# Shaping a minibinder for a bacterial DNA methylase

The target is an N-6 DNA methylase from Lactobacillus crispatus, or possibly one domain of it. Its binding site consists mainly of beta strands, bordered by loops and a helix. The starting design, an 80-residue minibinder, runs its own strand between two target strands and rests helices against the neighboring surface.

Target sequence: MTTISNPPYNMKWKHPFFAMSQSRFAFGLPPENNANYAFIQTALDKNDKAVFLLPNGVLTTSDKEESAIRQALVENNYLELVSY

Starting binder sequence: SNKTVFIVPQDGFGKMSPREWRRKMTRVIDALEEMARESGKYSREARRLIREARRVVNAGPIDVRRLYSILQRIMNIIQN

Modelled complex:
């Protein structure tokens, strides 16, 4: 199954109850001040493929939690960067 | 597992050869076409935009800004 997302980015969000035990957050729990990786992790949990049009800042953020999630996605070969 | 997230940056910063980029972007367009078919959004306009996206990807000089605009329009059709 394939999904697609192009939401307004950098939205705030609230951690759900028992977030740390949800499978989608196995690589880490994104900060509440930015939902970008929550969308990505949710899509990967539910689907085989996802397409995201994202601002470059998602790939270059220095936020500790987001960087750890990004690194885990890359290390597991889940992330395909398509940049000219 | 065969899970993949395609990340298409709005303001690319090219480290990828044109050949590799064309190959990966073709996979993105294929995924969008599959999504349009599965969701019942494979309209005449979606088909036209998908054909144009493929043409732009395979053109000699790559018009990245035009391609990105086309992808956004395809995604908007699928989501609405």

Nothing here is measured in a laboratory: every structure and outcome is a computed prediction. Each candidate changes one binder residue and is compared with the working design, the best one up to that point.

## The edges of the interface

Is R27K, in the binder's first helix, predicted to strengthen or weaken binding? Neither; predicted binding stays about the same. Arg27 forms a salt bridge with target Glu80, whereas lysine only grazes it. A long, positively charged side chain may suffice without that exact pairing. Arg27 stays.

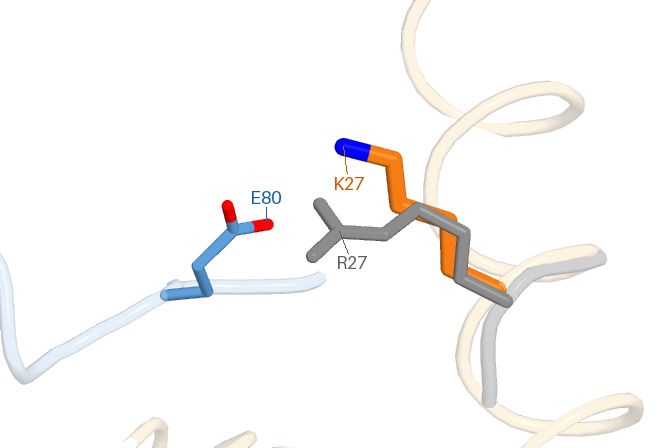
R27K beside target Glu80, with the old side chain in gray, the new one in orange and target residues in blue. Each close-up shows one of several predicted models, with close polar atoms joined by dashes; the text follows the consensus of the predictions, so the two can differ.

Where does V64R, in the third helix, belong: stronger, weaker or unchanged? Unchanged, by prediction. Val64 rests against target Tyr84, which arginine hardly reaches, while binder Met75 picks up target Val51. The valine contact seems dispensable, but the substitution offers no advantage and is set aside.

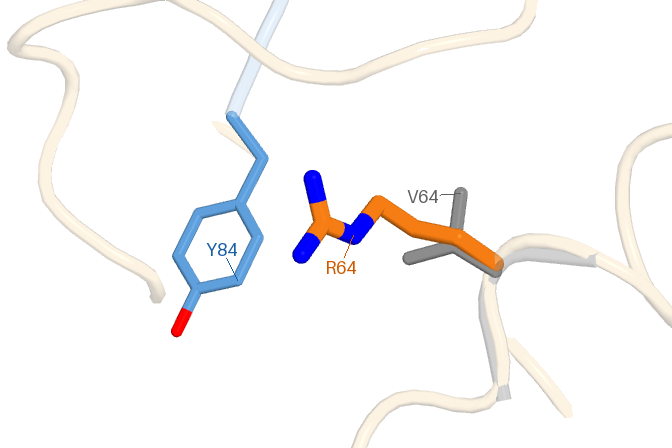
V64R beside target Tyr84.

Does Q79L, near the binder's C-terminus, compromise binding? Yes, predicted binding is weaker. Gln79 lies against target Ile4, and leucine keeps only a glancing contact. A hydrophobic side chain probably earns little unless it reaches its partner, so glutamine remains.

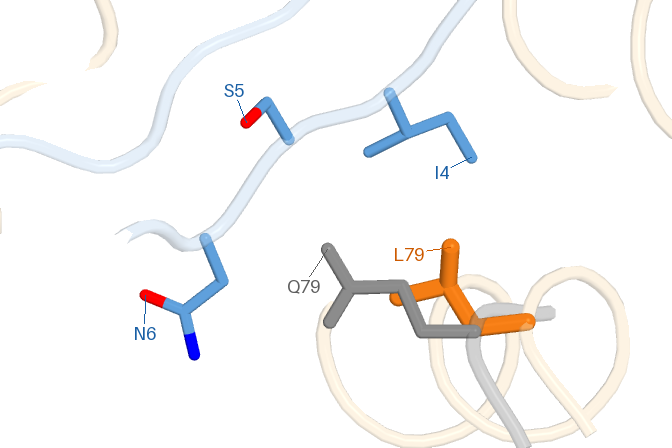
Q79L near target Ile4, Ser5 and Asn6.

## The strand's end and the flanking helices

If the working design acquires P9E, at the end of its strand, which way does predicted binding move? Upward. Pro9 touches target Leu81 and Ser83. Glutamate instead meets target Asn56, hydrogen-bonds to Ser83 and pairs backbone to backbone with Val82, although binder Phe13 loses its bond to Ser83. Proline has no backbone NH to donate, so replacing it plausibly extends the strand pairing while adding a polar side chain. P9E is carried forward.

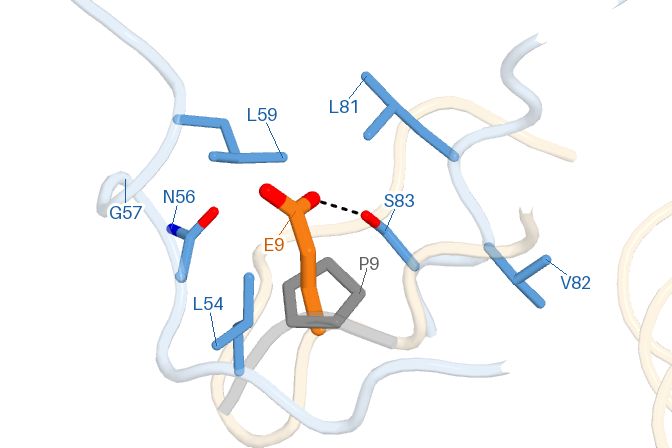
P9E among target Asn56, Leu81, Val82 and Ser83.

Should M25F, in the first helix, strengthen or weaken binding? It is predicted to weaken it greatly. Met25 only brushes target Val82, and with phenylalanine the complex cannot be placed reliably. The rigid ring may crowd the binder's own core, though no contacts are available to confirm this. Methionine stays.

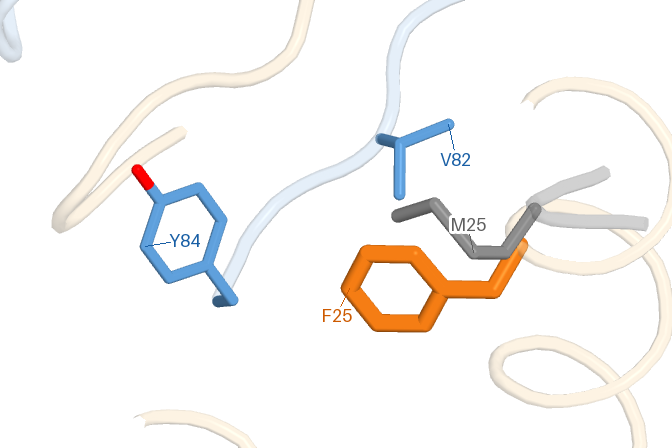
M25F near target Val82 and Tyr84.

Does V28D, further along that helix, make a stronger binder, a weaker one or no difference? A much weaker one, by prediction. Val28 sits against target Val51, and the aspartate variant has no trustworthy bound arrangement. Burying a charge against a hydrocarbon side chain is a likely cause, and Val28 is retained.

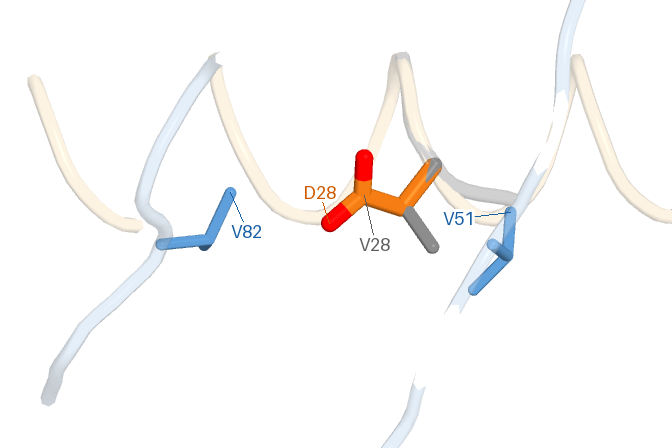
V28D, laid onto the earlier design's pose, near target Val51 and Val82.

Is binding compromised by M75F, in the third helix? Yes, it is predicted to fall. Met75 spans target Thr3, Ser5, Val51 and Leu53. Phenylalanine keeps Val51 and Leu53 but trades the others for Ile4, and binder Glu9 loses its bond to target Ser83. A flexible chain may follow this uneven surface better than a flat ring. The substitution is dropped.

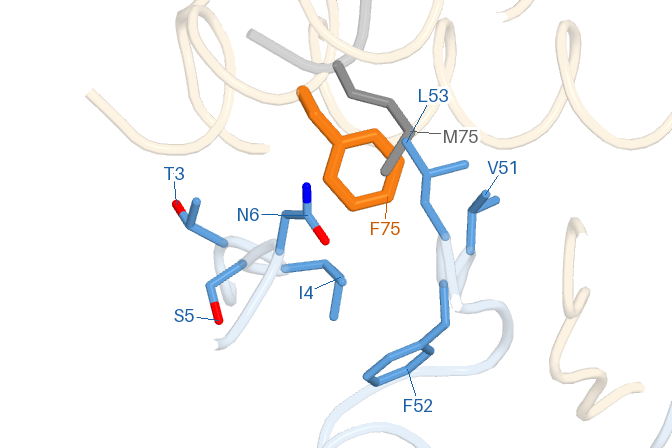
M75F among target Thr3, Ile4, Ser5, Val51 and Leu53.

Which direction would binding take with M35L, in the first helix? Downward, the prediction says. Met35 reaches target Met1, Thr3, Lys49 and Ala50, while leucine retains only Thr3. The bond from binder Glu9 to target Ser83 also disappears. Leucine is similarly hydrophobic but shorter and branched, so reach probably matters here. Met35 stays.

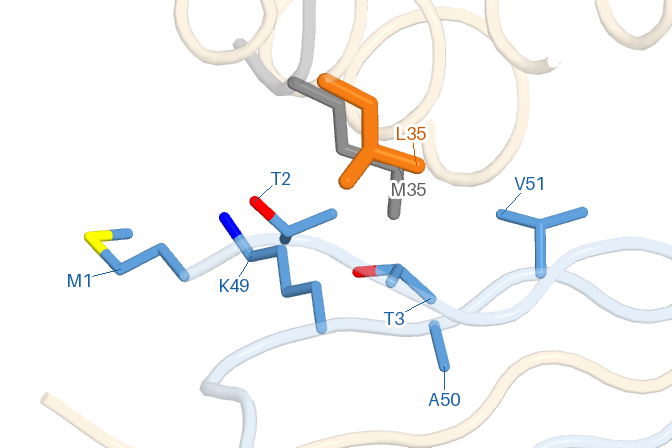
M35L near target Met1, Thr3, Lys49 and Ala50.

## Around the strand and the helix faces

Will D11S, in the loop after the strand, strengthen or weaken predicted binding? It weakens it. Serine sits closer to target Asn56 than aspartate does, and neighboring binder residues gain contact with target Tyr84. However, binder Gln10 loses its backbone bond to target Leu54, and Glu9 its bond to Ser83. The loop's rearrangement seems to cost more than it gains, so Asp11 remains.

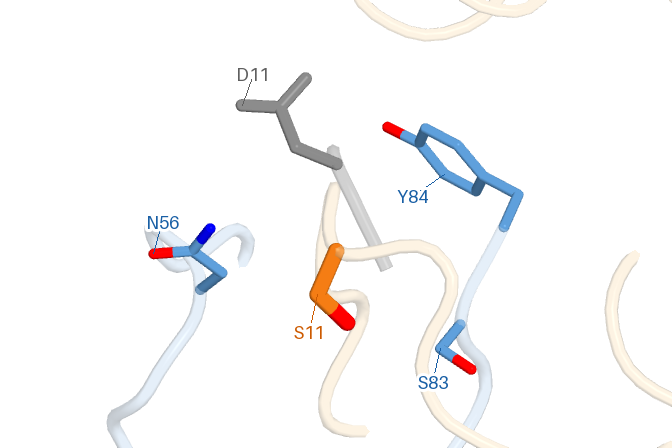
D11S near target Asn56, Ser83 and Tyr84.

How would you sort V5A, within the strand: stronger, weaker or unchanged? Stronger, by prediction. Val5 touches target Leu44, Ala50, Phe52 and Leu79. Alanine keeps Leu44 and Phe52, along with the backbone bonds to Tyr78 and Glu80, and binder Glu9 settles against target Ser83. Although alanine touches less, its small size may let the strand seat more comfortably. V5A joins the working design.

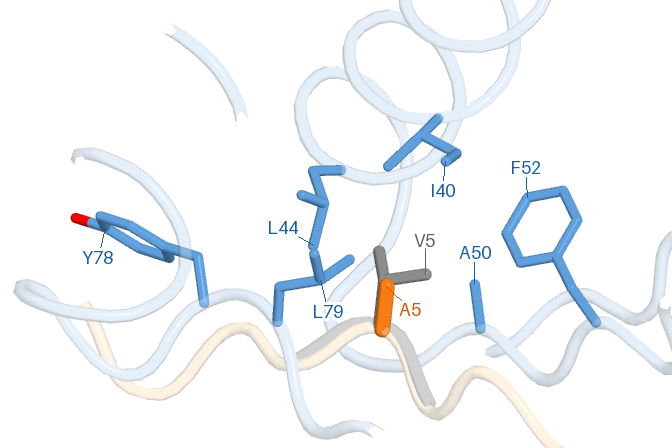
V5A among target Leu44, Ala50, Phe52, Tyr78 and Leu79.

Does I78F, in the third helix, compromise binding? No, it is predicted to strengthen it. Neither side chain touches the target consistently in this design. Elsewhere, binder Gly12 gains a backbone bond to target Tyr84, Pro18 meets the same tyrosine and Phe6 reaches target Val82, while binder Glu34 loses its salt bridge to target Lys49. The effect may act through the binder's own packing, but the contacts do not settle this. Phe78 is kept.

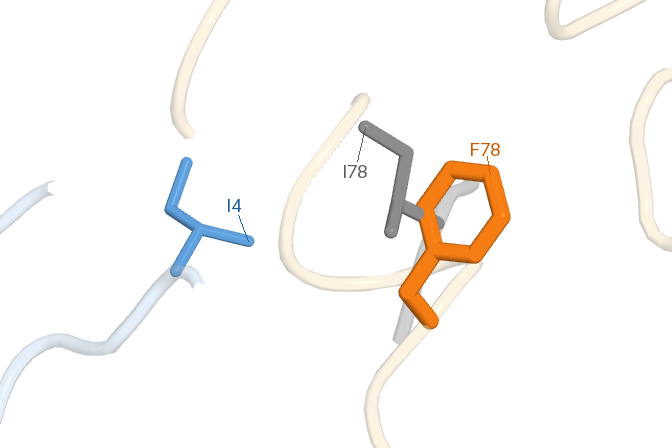
I78F near target Ile4.

Suppose the first helix takes A31M: where does predicted binding go? Sharply down. Alanine and methionine both touch target Lys49, so the longer chain finds no new partner. Meanwhile binder Phe13 leaves target Asn56, and binder Gln72 leaves target Leu53. This spot may suit alanine's compact shape, with disturbances spreading across the interface. Ala31 stays.

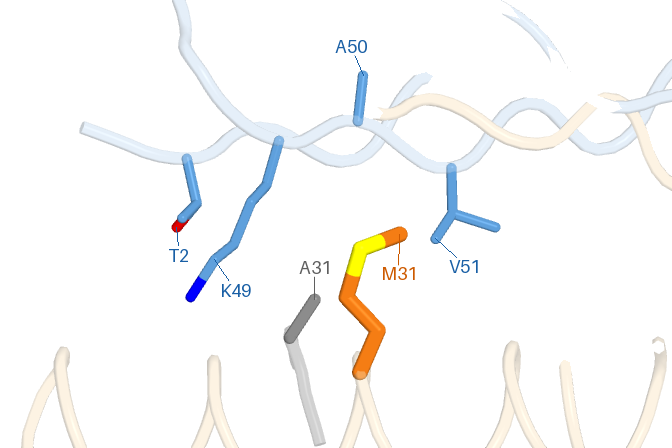
A31M near target Thr2, Lys49, Ala50 and Val51.

## Polar contacts and close fits

Is K3V, just before the strand, expected to strengthen or weaken binding? To weaken it severely. Lys3 hydrogen-bonds to the backbone of target Leu44, Asp45 and Asn47, and lies along Leu44, Asp48 and Tyr78. Valine loses all of this and touches Glu80 instead. Lysine's positive tip probably suits the exposed carbonyls at the end of the target helix, which valine cannot hydrogen-bond to with its side chain. Lysine is retained.

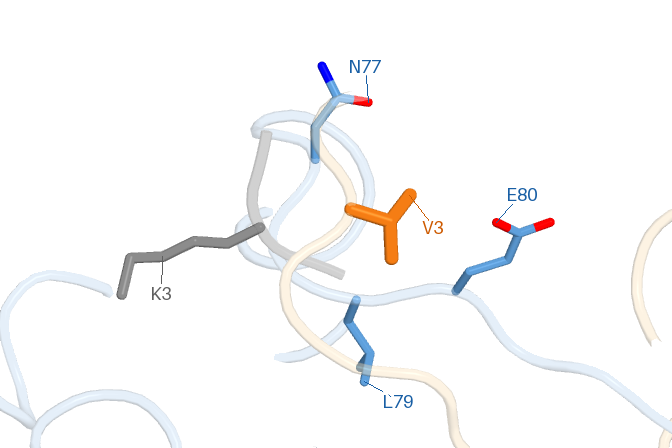
K3V near target Asn77, Leu79 and Glu80, with the old binder laid onto the new pose.

Does R27A, in the first helix, count as stronger, weaker or unchanged? Far weaker, by prediction. Alanine gives up the salt bridge to target Glu80 and makes no lasting target contact, and binder Glu9 also lets go of target Ser83. Since lysine is tolerated in the starting design with little direct contact, the loss probably reflects nearby positive charge or side-chain length more than the bridge alone. Arg27 remains.

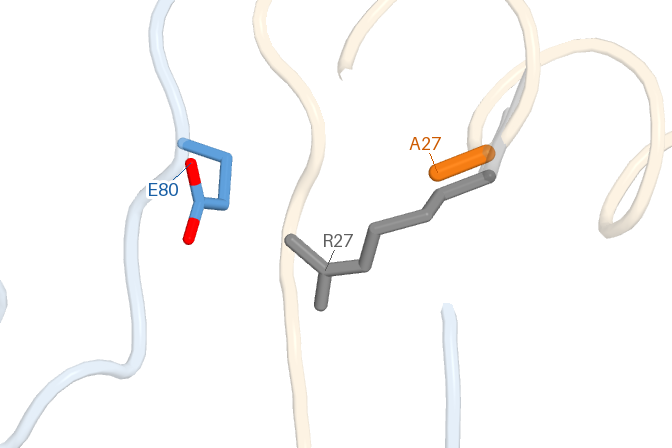
R27A beside target Glu80.

Is E9Q, at the strand's end, a substitution that compromises binding? Yes, predicted binding declines. Glutamine keeps the backbone bond to target Val82 and the contact with Asn56, but loses Leu81 and glutamate's hydrogen bonds to Ser83 and the Gly57 backbone. Backbone bonds from binder Gln10 and Gly12 go too. Having a backbone NH thus seems only part of glutamate's advantage over proline, with its carboxylate likely organizing this corner. Glu9 stays.

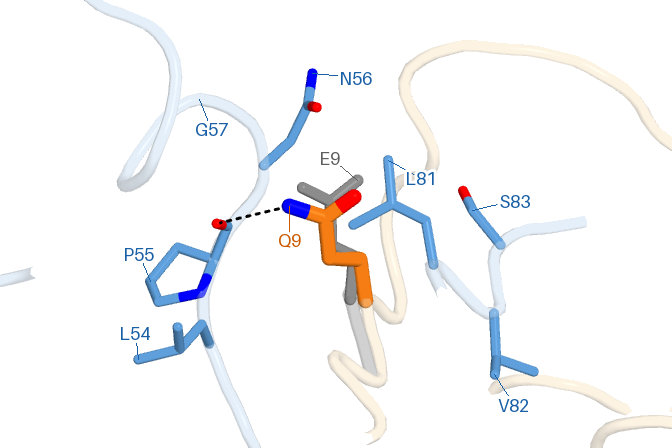
E9Q among target Asn56, Gly57, Leu81, Val82 and Ser83.

With A31P in the first helix, which way would binding move? Steeply downward, according to the prediction. Proline still touches target Lys49, but binder Phe6 loses target Val82 and Glu9 loses its bond to target Gly57. Proline interrupts a helix's hydrogen bonding and may distort this one. Taken with the methionine result, this suggests the position needs to be both small and helix-friendly. Alanine is kept.

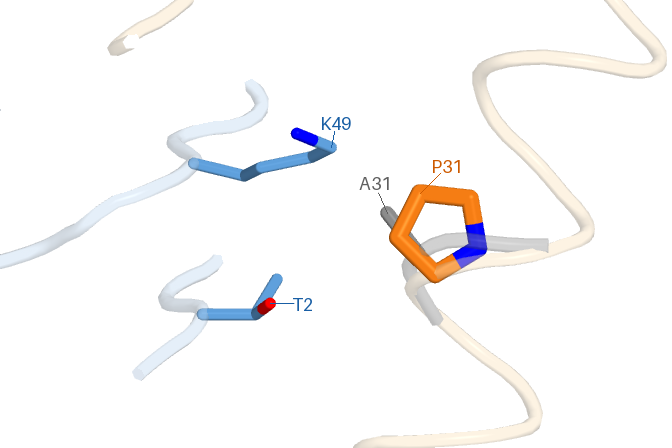
A31P near target Thr2 and Lys49.

Does I7Q, in the middle of the strand, strengthen or weaken predicted binding? It weakens it greatly. Ile7 nestles among target Phe52, Leu59, Leu79 and Leu81. Glutamine preserves the backbone bonds to Glu80 and Val82 but loses Phe52 and Leu79. A polar amide is probably a poor occupant of this hydrophobic pocket, even with the strand still paired. Ile7 remains.

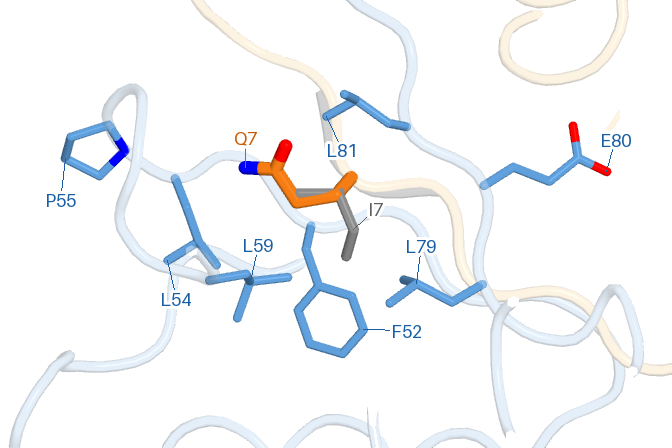
I7Q among target Phe52, Leu59, Leu79 and Leu81.

Which bin suits G12L, in the loop after the strand: stronger, weaker or no change? Weaker, and by a wide predicted margin. Gly12 forms a backbone bond with target Tyr84, which leucine replaces with simple contact. Binder Tyr68 also loses its bond to the target Leu54 backbone. Glycine can adopt backbone angles that are difficult for other residues, and this loop may need them. Gly12 stays.

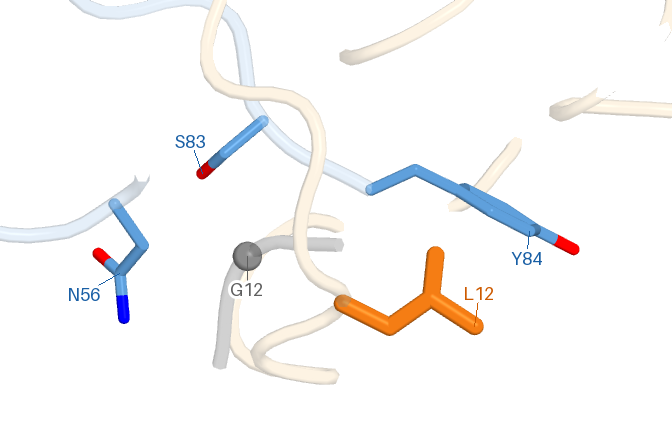
G12L near target Asn56, Ser83 and Tyr84.

## What the target asks of a binder

The best design carries V5A+P9E+I78F. It is predicted to bind far better than the starting design, and its interface is modelled with confidence.

Final binder sequence: SNKTAFIVEQDGFGKMSPREWRRKMTRVIDALEEMARESGKYSREARRLIREARRVVNAGPIDVRRLYSILQRIMNIFQN

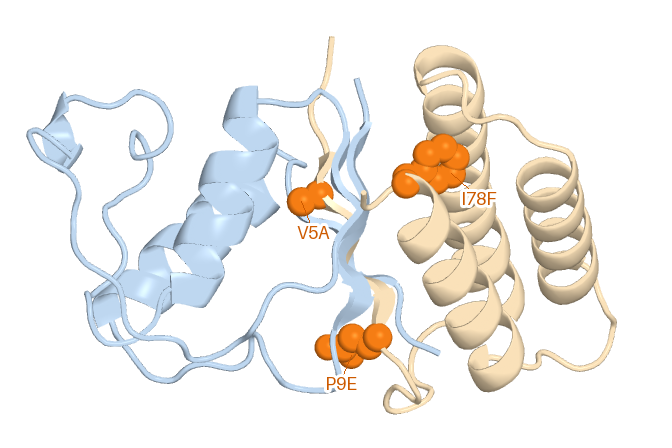
The whole final complex, with the target in pale blue, the binder in pale orange and the side chains that differ from the start as orange spheres.

The predictions favor a binder strand that pairs with target residues 48–54 on one side and 78–82 on the other. Along it, they prefer a small alanine at position 5, a hydrophobic isoleucine at 7 for the pocket around target Phe52, and glutamate at 9 to engage target Gly57 and Ser83. Lys3 secures the end of the target helix, while Asp11 and Gly12 appear to shape the loop beside target Tyr84.

In the binder's helices, the predictions favor a long, positive side chain at 27 near target Glu80, hydrophobic valine at 28 against target Val51, alanine at 31, and flexible methionines at 25, 35 and 75. Phe78 helps, apparently indirectly, and Gln79 does better than leucine, while position 64 tolerates arginine.

They disfavor charge or polar groups at the hydrophobic contacts, rings in place of Met25 or Met75, bulk or proline at 31, and nonpolar replacements for Lys3, Arg27 or Gly12. For this target, fit and preserved hydrogen bonds appear to count for more than side-chain size.